Researcher: What surface does this minibinder cover on its target, an alphaproteobacterial biotin–[biotin carboxyl-carrier protein] ligase?

Target: MSSAPVLPDGWRLVALESVGSTNDEAARLADDGATEGTVVWAREQTGGRGRRGRRWASPVGNLYTSTILRPDCPAARAAELGFVSALAVADIVPAGRTVRVKWPNDVLVDGGKVAGILLESAIAQTGVVQHVIAGIGINVGFAPELPEMRYPGAALGGSVETTLEKFTAALAARLAEWRRDGFAAVRAHWLAKAGPLGAEVDVKLGEELVRGRFGGVDHEGALLLETASGPRRIVSGELLGRAA

Starting binder: MKKPMKLRIIYGPGPDGLGLALERLREAREQLRKHIGDMTIEDLEEILKGIEKKGLFKVAAHADEDDEEYREAREELEEILRELREAIERKKRQ

Predicted starting complex, target first:
Amino acid sequence: MSSAPVLPDGWRLVALESVGSTNDEAARLADDGATEGTVVWAREQTGGRGRRGRRWASPVGNLYTSTILRPDCPAARAAELGFVSALAVADIVPAGRTVRVKWPNDVLVDGGKVAGILLESAIAQTGVVQHVIAGIGINVGFAPELPEMRYPGAALGGSVETTLEKFTAALAARLAEWRRDGFAAVRAHWLAKAGPLGAEVDVKLGEELVRGRFGGVDHEGALLLETASGPRRIVSGELLGRAA
Amino acid sequence: MKKPMKLRIIYGPGPDGLGLALERLREAREQLRKHIGDMTIEDLEEILKGIEKKGLFKVAAHADEDDEEYREAREELEEILRELREAIERKKRQ
């Protein structure tokens, strides 16, 4: 039954039964010259690093993948690929499910987190991006219980192989959109999937908790928050779910 | 001859969490220290923009003020930013 997953033209698959981390393997391949569209896929990961040094196993049943991107852009633009990646995940959510994106790179399906997104940029001495590893974990067969997660988990269902095919196609399409139309197009599509403007949210900034109303993201991807003290622009942080 | 500098900057916590982010930030700081003397102001400014625009994202829903890994990662990032800014200022005075 299983044929090899079909990837976009010019993309290639490195399929592994098990690996320590798909991001580490992809980074090694990128350092050795592997081209954009090299996709490392593992059925399980054994060397994940959880919070506070706790081990995370990535058991068989979900999608664990890392894609080598070579965006040929200044370092300042590399983080835009987090929005691109979140949109690619959102694009493959089956009809009938409610999908939302949450700043900076969370994707929620029916209120539950469906994916983890980790970008690693390799930046040369000149500030030029040599590659970006787009590490994506997508819940397919089950939603892992994460002890410190505020959201419930969600899973897409279906097969890991089909999810890989859909995701890589979506990522290639969103990357092409980003290259063709710039971040403005990506931002517009992202905002259309974000929660409503004016929703009450909390943001953790180091030791500070900032409460305010969601104002969207600006042209550089920074969070805009309307607080009691006036508007704030937040470039780094995490939106908290509202406590029930 | 020194190897070319390569910084690995994390954007977002990902499935591996803050431990990988901290490891990458420590590696980045070491790489910066090895090469900062050879970098032009333009090079330093471009790297600073990349890091400032998208810093380390924390999973705030999973962290509190006492999260040791979060605090350590934030401190490493702040040190990188400080060292870049100081290097830029030093080179401007030359």
């Amino acid at each position: 039954m299983s044929s090899a997953p079909v990837l976009p033209d010019g993309w290639r698959l490195v399929a592994l039964e098990s690996v320590g981390s798909t991001n580490d393997e992809a980074a090694r391949l990128a350092d050795d010259g592997a081209t954009e569209g090299t996709v490392v896929w593992a059925r399980e990961q054994t060397g994940g690093r959880g919070r506070r040094g706790r081990r995370w196993a990535s058991p068989v049943g979900n999608l664990y993948t890392s894609t080598i991107l070579r965006p040929d852009c200044p370092a300042a633009r590399a983080a835009e690929l987090g929005f691109v990646s979140a949109l690619a995940v959102a694009d493959i959510v089956p009809a009938g499910r409610t999908v939302r994106v949450k700043w900076p790179n969370d994707v929620l399906v029916d209120g539950g987190k469906v994916a983890g997104i980790l970008l690693e940029s390799a930046i040369a001495q000149t500030g030029v991006v040599q590659h970006v590893i787009a590490g994506i974990g997508i819940n397919v067969g089950f939603a892992p219980e994460l002890p410190e997660m505020r959201y419930p988990g969600a899973a897409l269902g279906g097969s890991v192989e089909t999810t890989l095919e859909k995701f890589t196609a979506a990522l290639a399409a969103r990357l092409a959109e980003w290259r063709r139309d710039g971040f403005a197009a990506v931002r517009a599509h992202w905002l259309a999937k974000a929660g409503p403007l004016g929703a009450e949210v909390d943001v953790k900034l180091g030791e500070e908790l900032v409460r305010g109303r969601f104002g969207g993201v600006d042209h550089e991807g920074a969070l805009l928050l309307e607080t009691a003290s006036g508007p704030r622009r937040i470039v780094s942080g995490e939106l908290l779910g509202r406590a029930a | 001859m020194k190897k070319p500098m390569k910084l690995r900057i994390i954007y977002g916590p990902g499935p591996d969490g803050l431990g990988l982010a901290l490891e990458r930030l420590r590696e980045a700081r070491e790489q910066l220290r090895k090469h900062i003397g050879d970098m032009t102001i333009e090079d330093l400014e471009e790297i600073l923009k990349g890091i400032e625009k998208k810093g380390l994202f924390k999973v705030a829903a999973h962290a509190d003020e006492d999260d040791e890994e979060y605090r350590e990662a934030r401190e490493e990032l702040e040190e990188i930013l400080r060292e870049l800014r100081e290097a830029i200022e030093r080179k401007k005075r030359q």

Modeller: It covers an exposed strand edge, pairing its own strand with target Leu119, Ser121 and Ile123, while its helices reach a patch around target Ala79 and several charged residues. All structures and binding outcomes here are computed, not measured. Each design mutates the parent sequence, the best so far, and replaces it only if it does better.

Researcher: Will the target be bound less tightly after Y11Q?

Modeller: Yes, less tightly, by prediction. Binder Tyr11 rests against target Ala79, Leu119 and Ser121. With glutamine the binder has no reliable placement, perhaps because this sequence depends on the ring's packing.

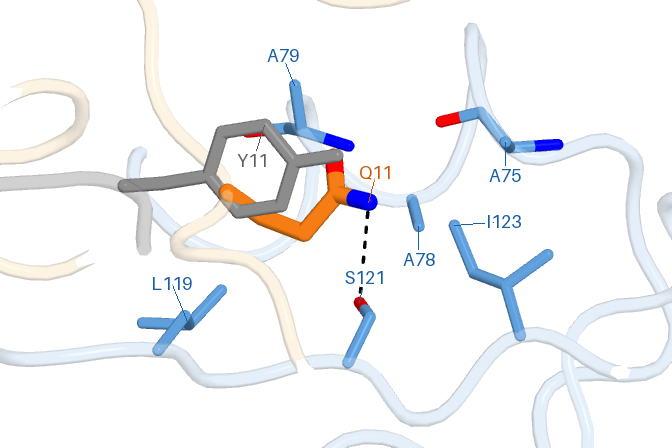
Y11Q near target Ala79, Leu119 and Ser121, with the old side chain gray, the new one orange and target residues blue. Throughout, dashed lines are the polar contacts of just the one model drawn; only those that persist from model to model count as bonds in the text.

Researcher: Does R74N outperform the parent sequence at binding?

Modeller: Yes, it is predicted to, and is kept. Binder Arg74 forms a salt bridge with target Glu207, whereas asparagine has no lasting partner. Elsewhere, binder Arg8 gains a bridge to target Asp31 and binder Asp67 loses one to target Arg51, so the contacts offer no clear explanation.

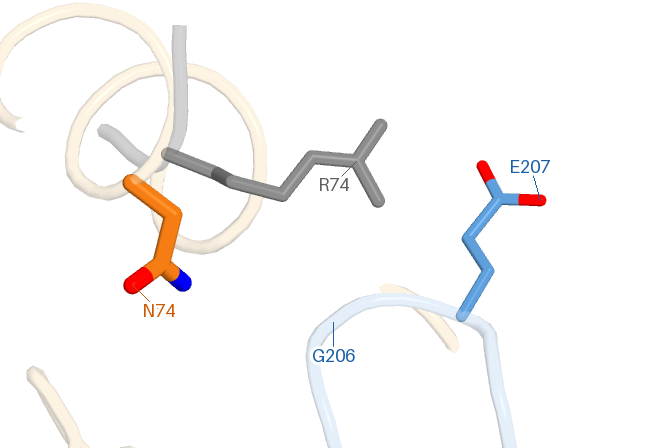
R74N beside target Gly206 and Glu207.

Researcher: Is this binder improved by P13N?

Modeller: It appears so, with a large predicted gain, and the mutation stays. The loop proline only grazes the target. Asparagine hydrogen-bonds to target Asp106 and the backbone of Ile117. It also has the backbone NH that proline lacks, and its main chain pairs with Ile117, probably extending the strand pairing.

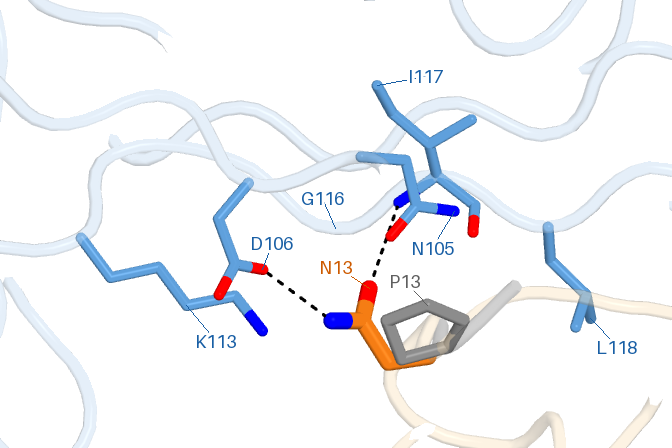
P13N beside target Asp106 and Ile117.

Researcher: Does G12V lose or gain affinity?

Modeller: It loses a great deal of predicted affinity. Binder Gly12 lies close to target Asn105, Ile117 and Leu118. With valine no convincing complex forms, suggesting there is no room for a branched side chain.

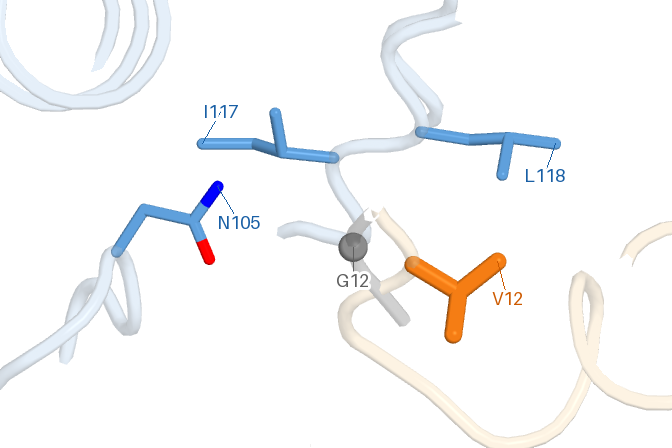
G12V beside target Asn105, Ile117 and Leu118.

Researcher: Will binding be looser after N13H?

Modeller: Yes, far looser in the model. Histidine merely brushes the target, giving up the hydrogen bonds to its Asp106 and Ile117. The ring probably cannot reproduce the small amide's geometry.

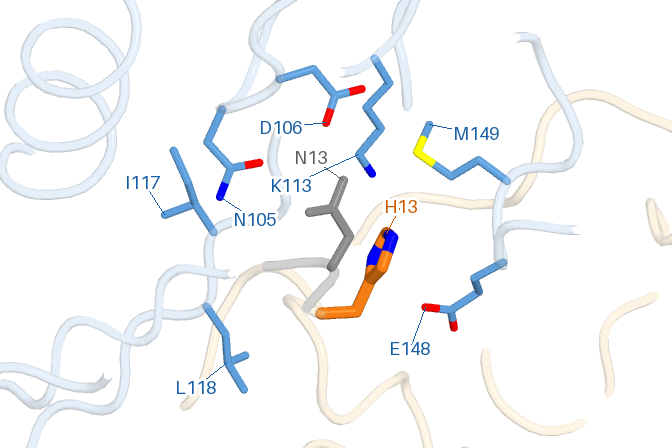
N13H among target Asp106, Lys113 and Ile117.

Researcher: Does the design with L7G, L20M and D43R outperform the parent sequence?

Modeller: No, it is predicted to underperform badly, with no dependable binding position. Beforehand, binder Leu7 pairs with target Ile123, Leu20 skims target Leu118, and Asp43 meets target Gln125. Glycine may loosen the strand, but the mutations' effects cannot be separated.

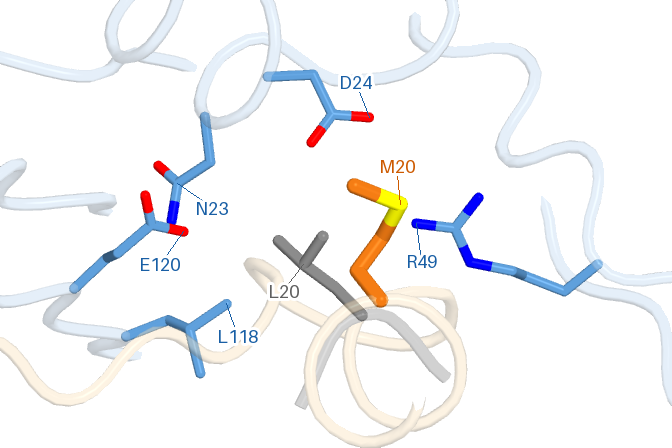
L20M near target Arg49, Leu118 and Glu120, with the variant overlaid on the earlier pose.

Researcher: Is the binder improved by E46Q?

Modeller: It appears not; predicted binding hardly changes. Either side chain only skims target Thr126 and Gly127, so the charge seems to matter little here.

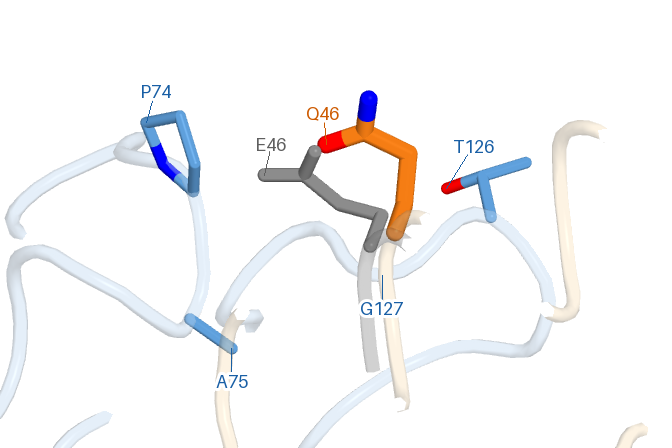
E46Q beside target Thr126 and Gly127.

Researcher: Do K6Q, Y11Q, G17F and K54L together lose or gain affinity?

Modeller: They gain predicted affinity, and all carry forward. Binder Gln6 trades a salt bridge with target Asp31 for a hydrogen bond to target Gln130. Binder Phe17 covers target Leu118, which glycine scarcely reached, and binder Leu54 replaces lysine against target Ala79, a nonpolar match. Binder Gln11 keeps the pairing with target Leu119 and hydrogen-bonds to Ala79's backbone. Y11Q alone did worse earlier, so its effect may depend on context; no single mutation can take the credit.

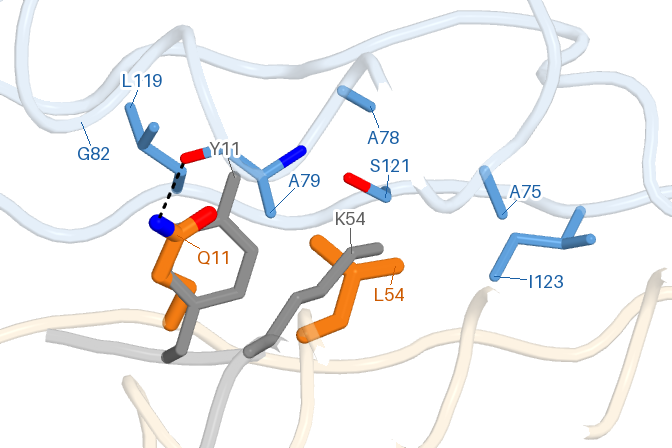
Y11Q and K54L near target Ala78, Ala79 and Leu119.

Researcher: Will the target be bound less tightly after G14S?

Modeller: No, about equally tightly, by prediction. Binder Gly14 lightly touches target Gly116 and Ile117, and serine makes no persistent contact, so little is lost.

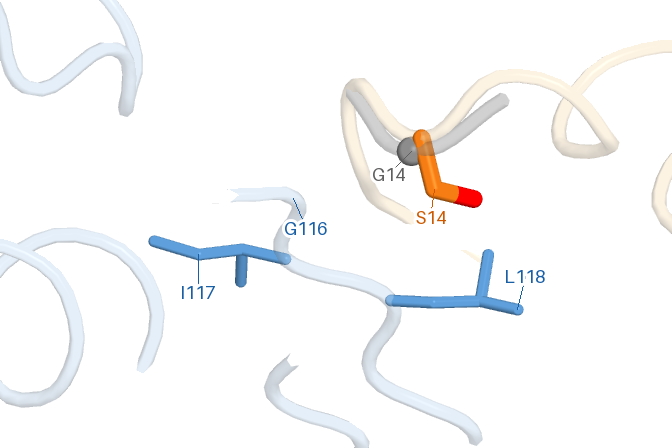
G14S beside target Gly116, Ile117 and Leu118.

Researcher: Does combining N13K, G19R and L56V outperform the parent sequence?

Modeller: No, it underperforms in the model. Binder Lys13 forms salt bridges with target Asp106 and Glu238, but loses hydrogen bonds to target Asn105 and approaches the like-charged Lys113. Binder Arg19 adds contact with target Gly50 and Arg51, while Val56 loses leucine's packing against target Val235 and Ser236. Either loss could be responsible.

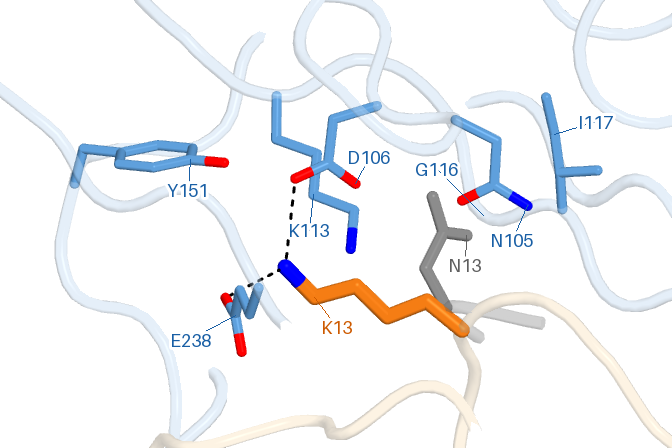
N13K among target Asn105, Asp106, Lys113 and Glu238.

Researcher: Is the binder improved by L7I, D43S and D64E?

Modeller: It appears not; computed binding is much the same. Binder Ile7 preserves the backbone pairing with target Ile123, as suits a strand-friendly residue. Binder Ser43 keeps contact with target Thr126 but not Gln125, and binder Glu64 leaves target Glu148.

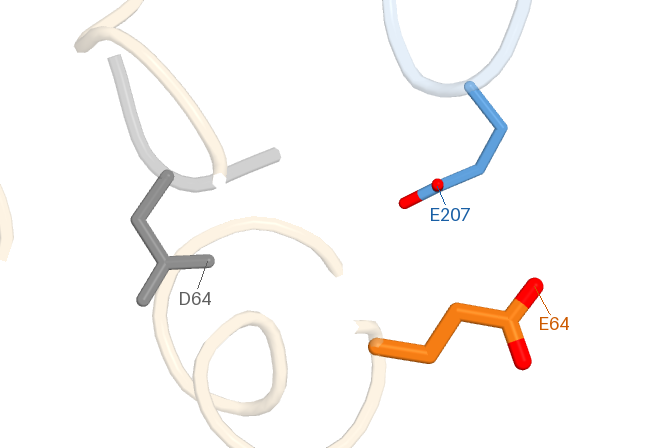
D64E with target Glu207, the old binder overlaid on the new pose.

Researcher: Does E65P lose or gain affinity?

Modeller: Neither, as modelled. Binder Glu65 has no regular partner on the target, and proline's new contact with target Lys204 brings no evident benefit.

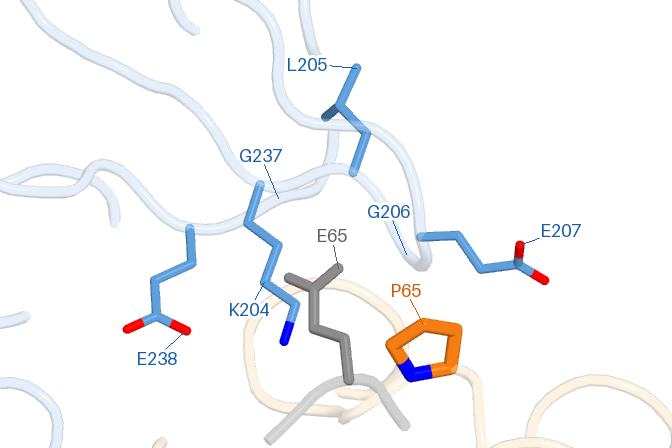
E65P near target Lys204 and Glu207.

Researcher: Will binding be looser after E23Q?

Modeller: No, it is expected to be about as tight. Binder Glu23's salt bridge to target Arg51 disappears, and glutamine finds no replacement. Such bridges often add little because water competes for the charges.

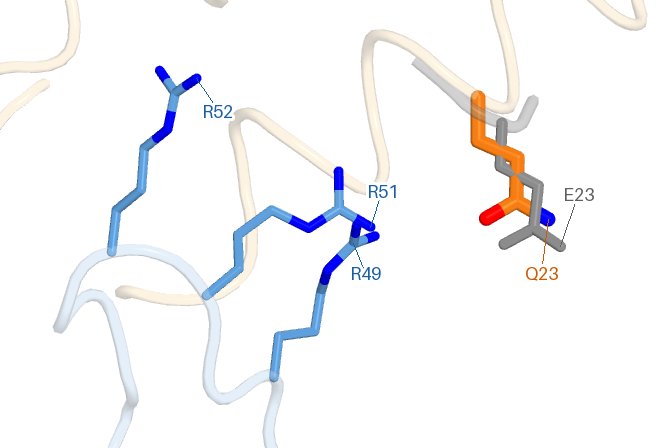
E23Q near target Arg49, Arg51 and Arg52.

Researcher: Does the design with Q11N, D16E, E23K and L54F outperform the parent sequence?

Modeller: No, it is predicted to underperform. The binder's shorter Asn11 loses the hydrogen bond to target Ala79, and its Glu16 loses polar bonds to target Arg54 and Trp56. Binder position 23 switches its bridge from target Arg51 to Asp24, and binder Phe54 spreads onto target Ala76. The whole binder also shifts, obscuring the cause.

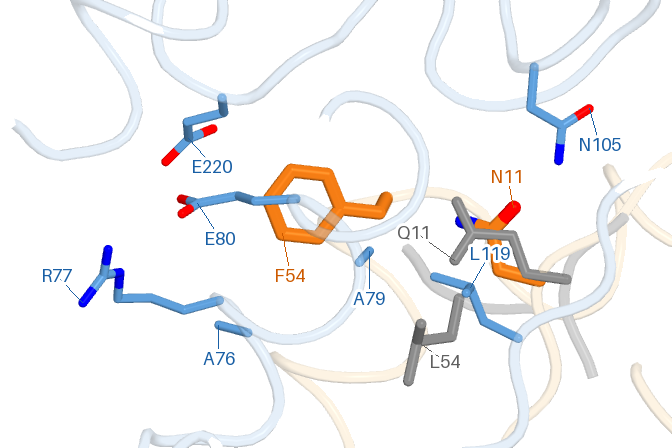
L54F and Q11N near target Ala76, Ala79 and Leu119, the old binder overlaid on the new pose.

Researcher: Is the binder improved by D67E?

Modeller: It appears not; predicted binding stays level. The longer acid swaps a salt bridge with target Arg54 for bridges with target Arg150 and Lys204, apparently an even trade.

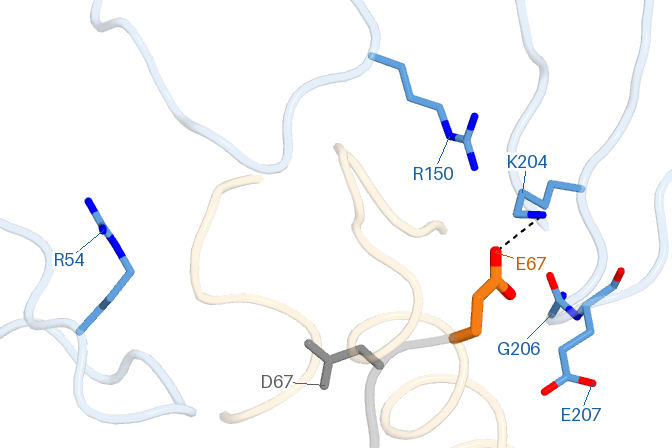
D67E among target Arg54, Arg150 and Lys204.

Researcher: Do L7T, I9Y, H35L and D66R lose or gain affinity?

Modeller: They lose heavily in predicted affinity, leaving no trustworthy pose. In the parent sequence, Leu7 and Ile9 pair with target Ile123 and Ser121, while binder His35 and Asp66 hardly engage. Disturbed strand packing, perhaps from the bulky tyrosine, is plausible but unproven.

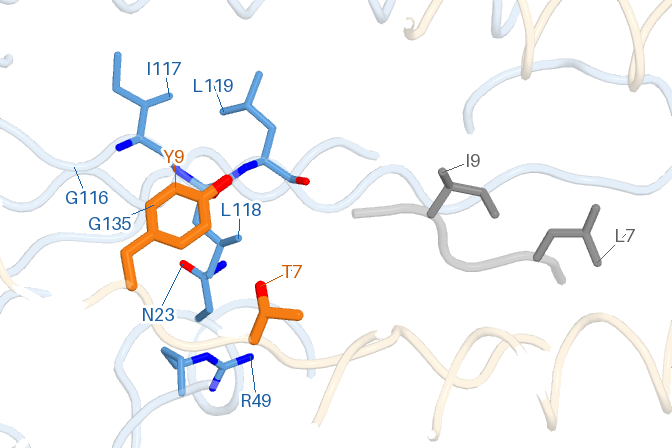
I9Y and L7T with target Ile117, Leu118 and Leu119, the variant overlaid on the earlier pose.

Researcher: Will the target be bound less tightly after D43S, F57R and D64E?

Modeller: No, more tightly, by prediction, and all are kept. Binder Arg57 gives up phenylalanine's contact with target Phe83, stays against Pro104 and hydrogen-bonds to the target backbone at Gly221. Binder Ser43 bonds to target Thr126's backbone, while binder Glu64 leaves target Glu148. D43S and D64E were neutral alongside L7I, which points toward F57R without isolating it.

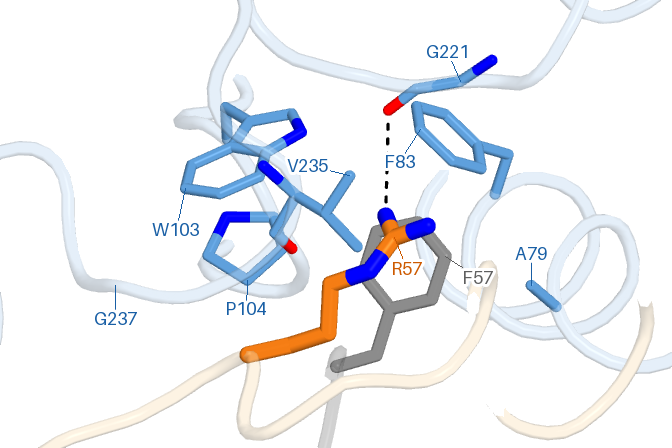
F57R among target Phe83, Pro104 and Gly221.

Researcher: Which design is best overall?

Modeller: That one, predicted to bind far better than the start, with a confidently modelled interface. It carries K6Q, Y11Q, P13N, G17F, D43S, K54L, F57R, D64E and R74N.

Final binder: MKKPMQLRIIQGNGPDFLGLALERLREAREQLRKHIGDMTIESLEEILKGIEKLGLRKVAAHAEEDDEEYREANEELEEILRELREAIERKKRQ

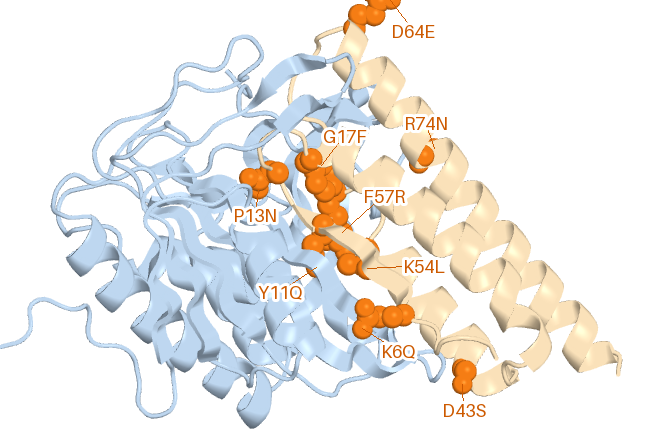
The final complex, with the target pale blue, the binder pale orange and side chains that differ from the start as orange spheres.

Researcher: What does this target want from a binder?

Modeller: The predictions favor backbone pairing from binder positions 7, 9, 11 and 13 to target Ile123, Ser121, Leu119 and Ile117. The clearest preferences are glycine at 12, where space seems tight, and asparagine at 13, whose compact amide reaches target Asp106 and nearby backbone. Leucine or isoleucine suits position 7, and isoleucine is retained at 9.

Less certainly, because they come from combined mutations, the predictions favor nonpolar Phe17 and Leu54 over target Leu118 and Ala79, and binder Gln11, Ser43 and Arg57 as hydrogen-bond donors to the target backbone.

They disfavor valine at 12, proline or histidine at 13, and possibly lysine there, glycine at 7 or tyrosine at 9. Adjusting peripheral charges at binder positions 23, 46 and 65 makes little predicted difference.